Single and combined changes to a minibinder against a clan AA aspartic protease

The surface covered by the binder was a stretch of helix, strand and loop, together with the C-terminal tail, on a clan AA aspartic protease from the TACK group (the sequence may represent one domain). The binder had 94 residues. Nothing was measured in a laboratory: all structures were predicted, and each effect was judged from the computed interface.

Target sequence: MGVRVRVSIRYKENNITTVALVNSGYESEIPEIHLPLALARRLGLPLERLRAERYRVVGSETTTYVLGYVEVKVITEDRESEWVRARAVSVPGEPEVLLGDAIIEELGIDVVKPRSGLWRFIDEEKLRRSEEAEYWVE

Starting binder: GSITIDETGVYVKGIDIKDPDDVLKLWLKLDKLKQKMYKELKKEIAGKSEEEQKKLLKQFMEDFVEVQLIFLYGKPGNMKKHLKLALKVAKYLQ

At the start, binder helix 1 ran from Pro20, beside target Thr63 and Tyr65, past Trp27 and Asp31 to Tyr38, beside target Glu138. Helix 2 lay against target Pro92, Gly93 and Val137. Each design was made from, and compared with, the best one so far, called the incumbent. Residues belong to the binder unless marked as the target's.

(1) Met61Ala raised computed binding. In helix 2, methionine had rested against target Val137, whereas alanine reached both Val137 and Glu138 of the target, and Gln35 gained a contact with target Arg41. The smaller side chain may have let the target's tail settle closer. This design became the incumbent.

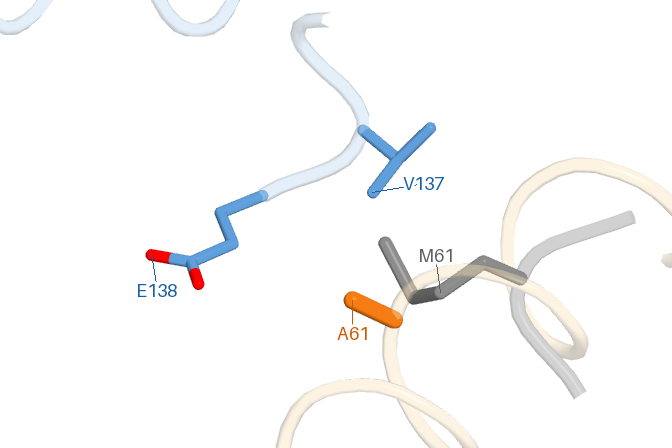
Met61Ala beside target Val137 and Glu138, with the old side chain gray, the new one orange and target residues blue. Each close-up shows one of several predicted models, with close polar atoms joined by dashes; the text goes by what most predictions agree on, which may be fewer bonds.

(2) Asp21Glu + Leu28Val + Tyr73Lys was predicted to be damaging. In helix 1, Glu21 newly brushed target Leu50, Arg51 and Ala52, and position 28 remained in marginal contact with target Leu37. In helix 2, Lys73 lost the tyrosine's light touch on target Pro92. Such faint contacts did not explain the decline, and the changes were dropped.

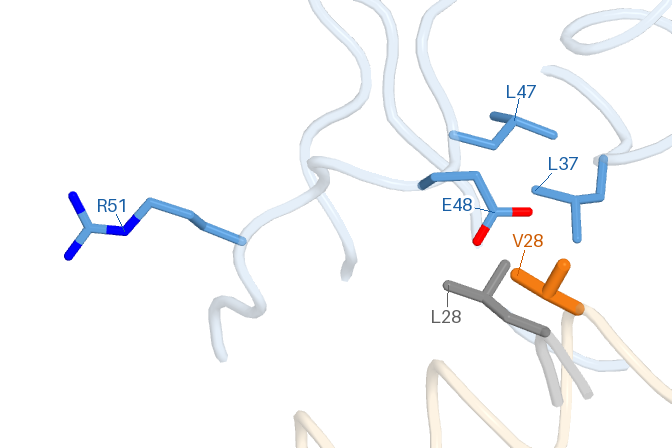
Leu28Val with target Leu37, Leu47, Glu48 and Arg51.

(3) With Pro20Leu + Lys34Gln, computed binding fell steeply, and the binder could not be placed with confidence. Pro20 had lain against target Thr63, with a backbone hydrogen bond to target Tyr65. Lys34 had contacted target Glu138 and hydrogen-bonded to the backbone of target Val137. Either helix 1 change could have been responsible, and neither was kept.

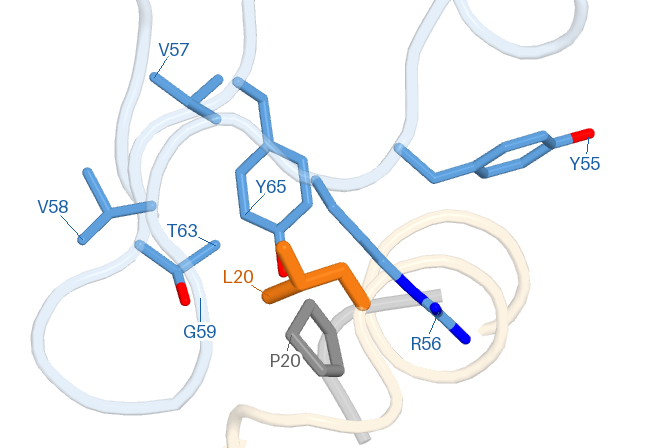
Pro20Leu laid onto the earlier pose, near target Tyr55, Thr63 and Tyr65.

(4) Leu56Gln + Val65Ser + Gln68Glu, all in helix 2, was expected to enhance affinity. Position 56 stayed off the target. Ser65 sat against target Gly93, which valine had only grazed, and Glu68 formed a new hydrogen bond to that glycine's backbone. Glycine leaves its main chain exposed, which plausibly suits small or polar neighbours. The pose also shifted: Lys42 gained a salt bridge with target Glu138, and Lys34 and Tyr38 now leaned on target Val137. Lys34 lost its hydrogen bond, however, and the contacts of Gln35 with target Arg41 and Ala61 with target Val137 lapsed. All three changes were carried forward, their separate effects unresolved.

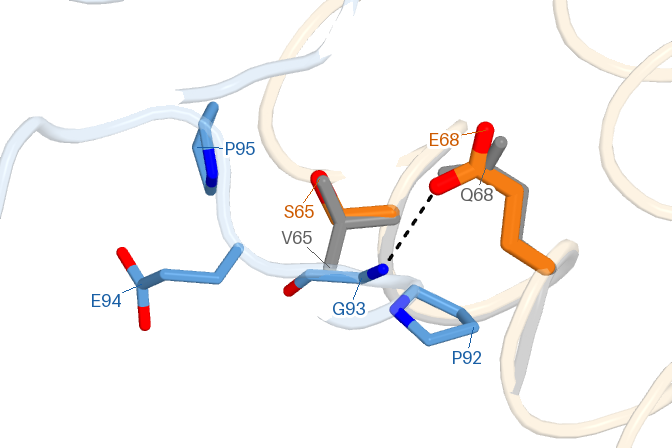
Val65Ser + Gln68Glu at target Pro92 to Pro95, with the old binder laid onto the new pose.

(5) Glu62Leu + Leu72Ala was predicted to be advantageous. Leu62 gave up the glutamate's hydrogen bond to target Tyr135 but still lay against it, and an aromatic ring is a reasonable partner for an aliphatic side chain. Ala72 preserved the contact with target Pro92 with less bulk. Ser65 additionally reached target Pro95, while Ala61 left target Tyr135. Both helix 2 changes entered the incumbent.

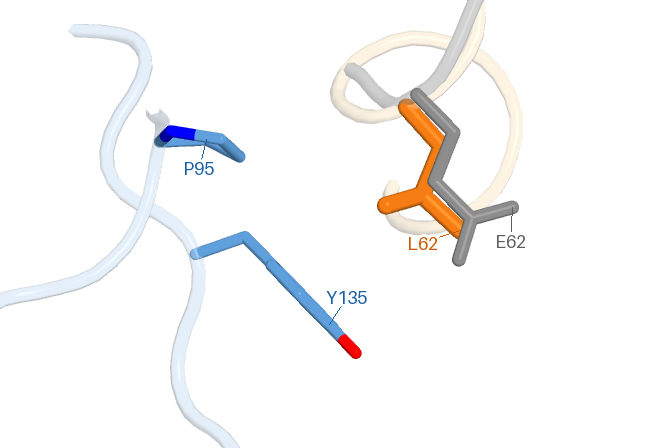
Glu62Leu with target Pro95 and Tyr135.

(6) Trp27Ile sharply lowered computed binding. From helix 1, the tryptophan had spanned target Leu37, Tyr65, Ser90, Val91 and Pro92. Isoleucine retained only target Tyr65 and Pro92, and the hydrogen bond from Glu68 to target Gly93 disappeared. Hydrophobicity alone was apparently insufficient, and this largely nonpolar site seemed to need the breadth of the indole ring. Tryptophan was retained.

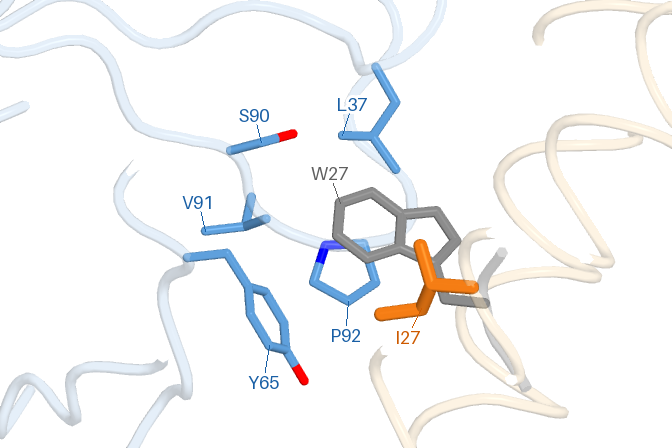
Trp27Ile among target Leu37, Tyr65, Ser90, Val91 and Pro92.

(7) Val12Pro + Trp27Gln + Glu68Gln was expected to reduce affinity greatly, and gave no reliable pose. Val12, in strand 2, had no stable target contact, although proline can disrupt a strand. Glu68 had bonded to target Gly93, but earlier designs had docked with glutamine there. Given design 6, loss of the tryptophan was the likeliest cause. The incumbent stood.

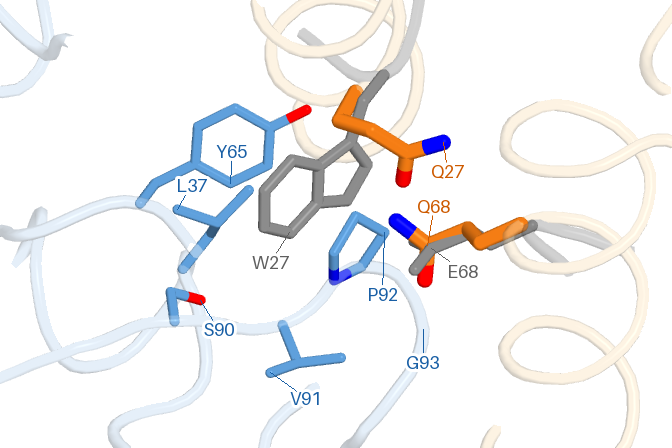
Trp27Gln + Glu68Gln near target Leu37, Tyr65 and Ser90 to Gly93.

(8) Pro20Trp + Gln35Asp + Ser65Leu was predicted to be severely damaging, leaving the binder's placement uncertain. Pro20 had contacted target Ala52, Thr63 and Tyr65, Gln35 had hydrogen-bonded to target Arg41, and Ser65 had nestled against target Gly93 and Pro95. Added bulk at position 20 or 65 may have crowded the interface. The set was discarded.

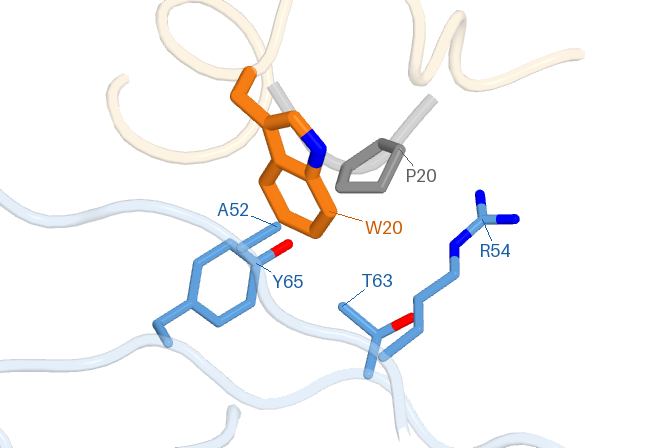
Pro20Trp laid onto the earlier pose, with target Ala52, Arg54, Thr63 and Tyr65.

(9) Computed binding went down with Tyr38Met. The helix 1 tyrosine had covered target Val137 and Glu138, but methionine reached only the valine. A regained contact between Ala61 and target Val137 did not compensate. The flat ring probably supported the target's tail better than a flexible chain, and it was kept.

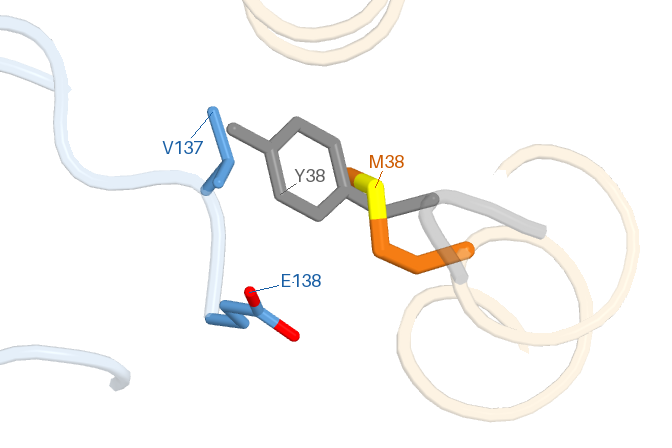
Tyr38Met beside target Val137 and Glu138.

(10) For Pro20Val + Trp27Tyr + Asp31Asn, the expected affinity was far lower and no dependable complex emerged. The changes altered the contact at target Thr63, shrank the ring at position 27, and removed the charge with which Asp31 had formed a salt bridge to target Arg41. This rejected design could not show whether tyrosine alone would substitute for tryptophan.

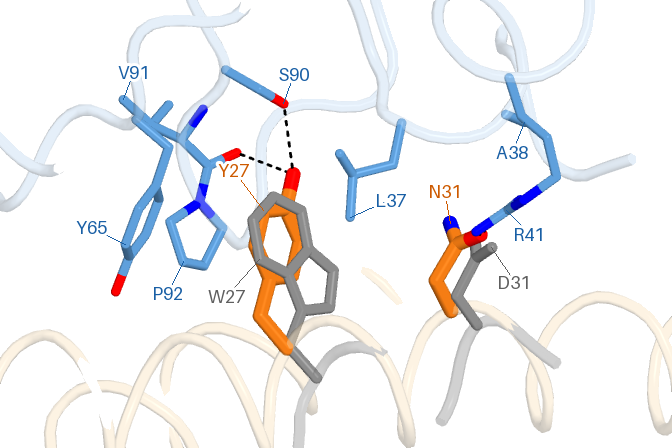
Trp27Tyr + Asp31Asn near target Leu37, Arg41, Tyr65 and Pro92.

(11) Thr8Asn + Lys34Arg was predicted to be tolerated, with essentially no change. Loop position 8 remained away from the target. Arg34 kept the contact with target Val137 and added a hydrogen bond to its backbone, but brought positive charge near target Arg41. Those effects may have cancelled. The changes were not adopted.

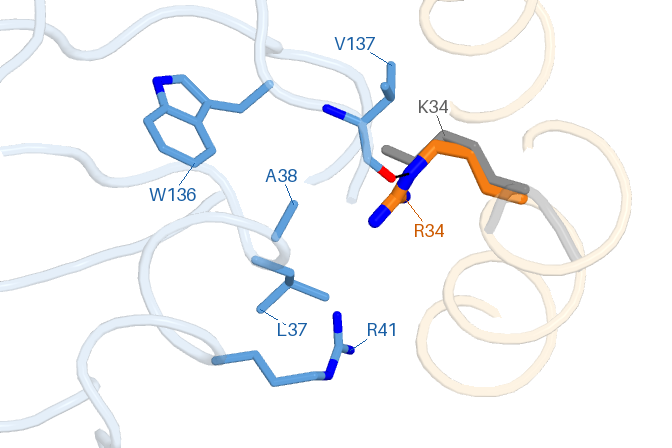
Lys34Arg with target Arg41, Trp136 and Val137.

(12) Trp27Gln + Asp31Asn caused a large drop in computed binding, with no trustworthy pose. It removed both the indole that had reached target Leu37, Tyr65 and Pro92 and the carboxylate paired with target Arg41. Because a change at position 27 alone had already caused a large loss, the salt bridge's contribution remained unknown. Neither change was kept.

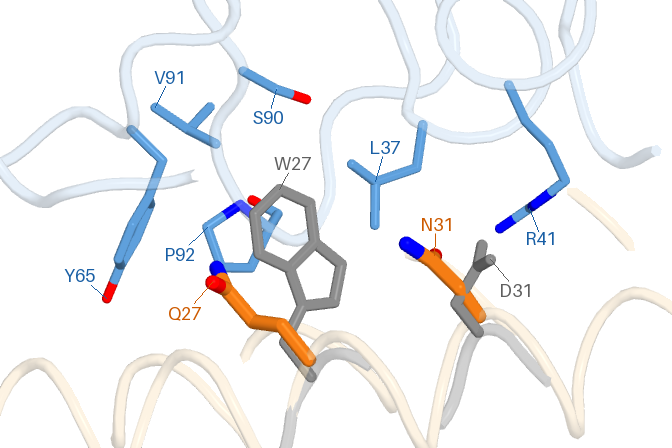
Trp27Gln + Asp31Asn laid onto the earlier pose, near target Leu37, Arg41, Tyr65 and Pro92.

(13) Computed binding went up with Asp21Lys + Ile70Met + Leu83Ala. Lys21 just reached target Tyr55, where aspartate had made no lasting contact. Positions 70, in helix 2, and 83, in helix 3, stayed off the target. The contacts offered little explanation, and an effect on the binder's own fold or charge was possible. This design became the incumbent.

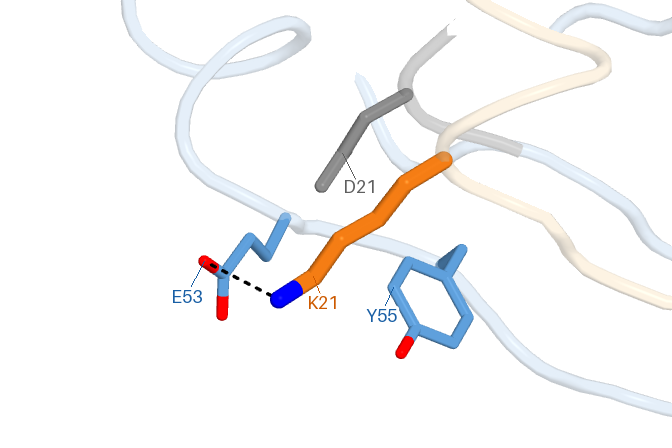
Asp21Lys near target Glu53 and Tyr55.

(14) Gln35Ser + Lys42Ile + Glu68Lys was predicted to be highly damaging, and the docking became uncertain. Gln35 had only skimmed target Arg41 and Val137. Isoleucine, however, could not replace the salt bridge from Lys42 to target Glu138, and lysine could not accept a hydrogen bond as Glu68 presumably had from target Gly93. Either loss may have mattered, and the incumbent was unchanged.

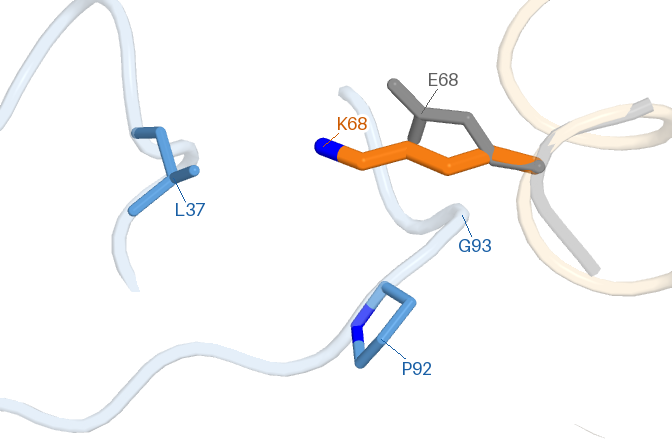
Glu68Lys laid onto the earlier pose, with target Leu37, Pro92 and Gly93.

(15) Pro20Lys + Leu24Phe + Leu28Phe was expected to reduce affinity markedly. Yet Lys20 kept the proline's contacts and added a hydrogen bond to target Thr63, Phe24 still met target Leu50, Arg51 and Tyr65, and Phe28 pressed on target Arg51. The contacts did not account for the loss, although the extra bulk or removal of proline might have unsettled helix 1. The set was rejected.

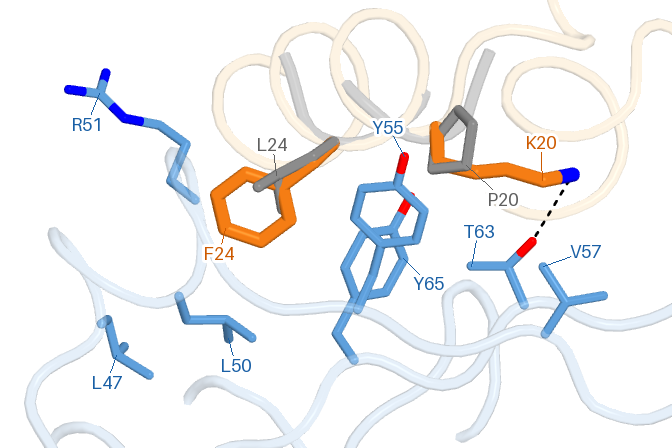
Pro20Lys + Leu24Phe with target Leu50, Arg51, Tyr55, Thr63 and Tyr65.

(16) Lys42Arg left computed binding about level. Arginine preserved the salt bridge from helix 1 to target Glu138, suggesting that either basic side chain could serve. Lysine stayed in the incumbent.

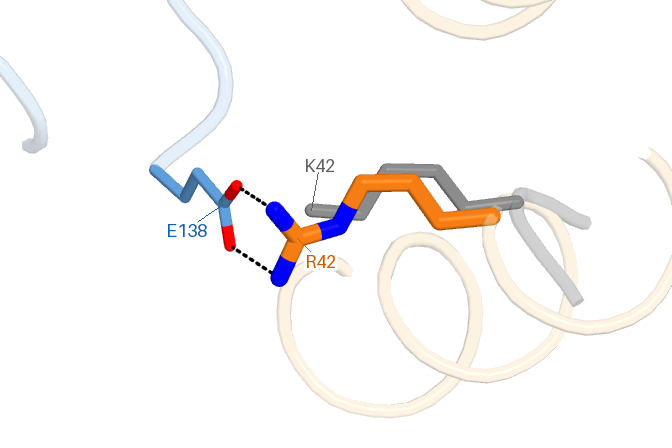
Lys42Arg beside target Glu138.

(17) A large fall in computed binding followed Lys21Ala + Lys58Leu + Leu62Tyr. Ala21 lost the light contact with target Tyr55. In helix 2, Leu58 lay against target Tyr135 as lysine had, but Tyr62 no longer engaged it. A ring may fit there less well than leucine or glutamate, though that change was not isolated. None was carried forward.

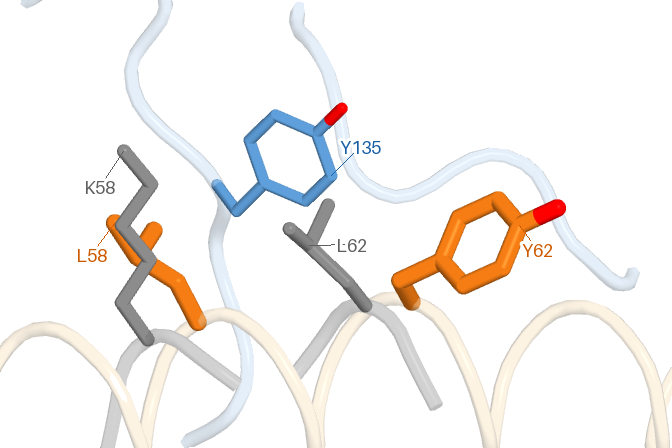
Lys58Leu + Leu62Tyr with target Tyr135.

(18) Asp31Thr + Gln35Glu + Glu68Leu was predicted to be very damaging and yielded no well-defined complex. Thr31 lacked the charge that had paired with target Arg41, and Leu68 had no side-chain group able to bond to target Gly93. Glutamate at the marginal position 35, though near that arginine, did not rescue the design, which was discarded.

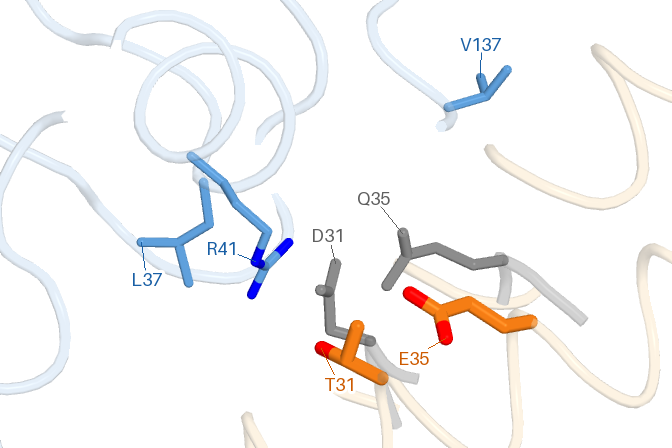
Asp31Thr + Gln35Glu near target Leu37, Arg41 and Val137.

Design 13 was the best overall, with a confidently modelled interface and predicted binding far above that of the start. It carried Asp21Lys + Leu56Gln + Met61Ala + Glu62Leu + Val65Ser + Gln68Glu + Ile70Met + Leu72Ala + Leu83Ala.

Final binder: GSITIDETGVYVKGIDIKDPKDVLKLWLKLDKLKQKMYKELKKEIAGKSEEEQKKQLKQFALDFSEVELMFAYGKPGNMKKHAKLALKVAKYLQ

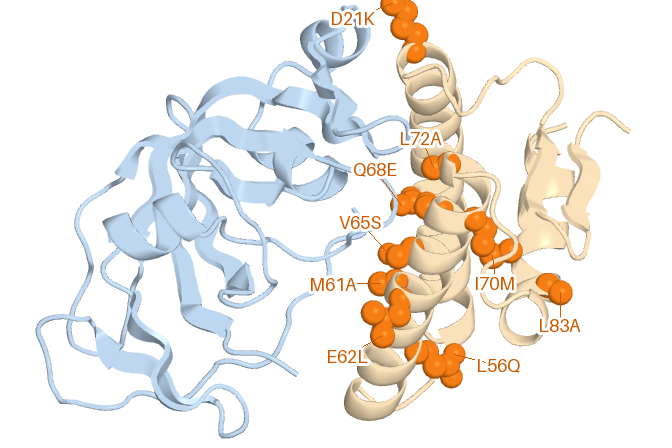
The final complex, with the target pale blue, the binder pale orange and side chains that differ from the start as orange spheres.

For this target, the predictions favored a broad tryptophan at binder position 27, against target Leu37, Tyr65 and Ser90 to Pro92. At the target's tail, they favored tyrosine over methionine at 38 and alanine over methionine at 61, and accepted lysine or arginine at 42 opposite target Glu138.

Other preferences rested on combined changes and were less certain. Along helix 1, these were Pro20 and Leu24 by target Tyr65, and Asp31 opposite target Arg41. Along helix 2, they were Leu62 on target Tyr135, small residues at 65 and 72 against the target's Pro92 to Pro95 loop, and Glu68 bonded to the backbone of target Gly93. The predictions argued most clearly against shrinking position 27, and more tentatively against replacing Pro20, adding bulk at 24, 28 or 65, or removing the charges at 31, 42 and 68.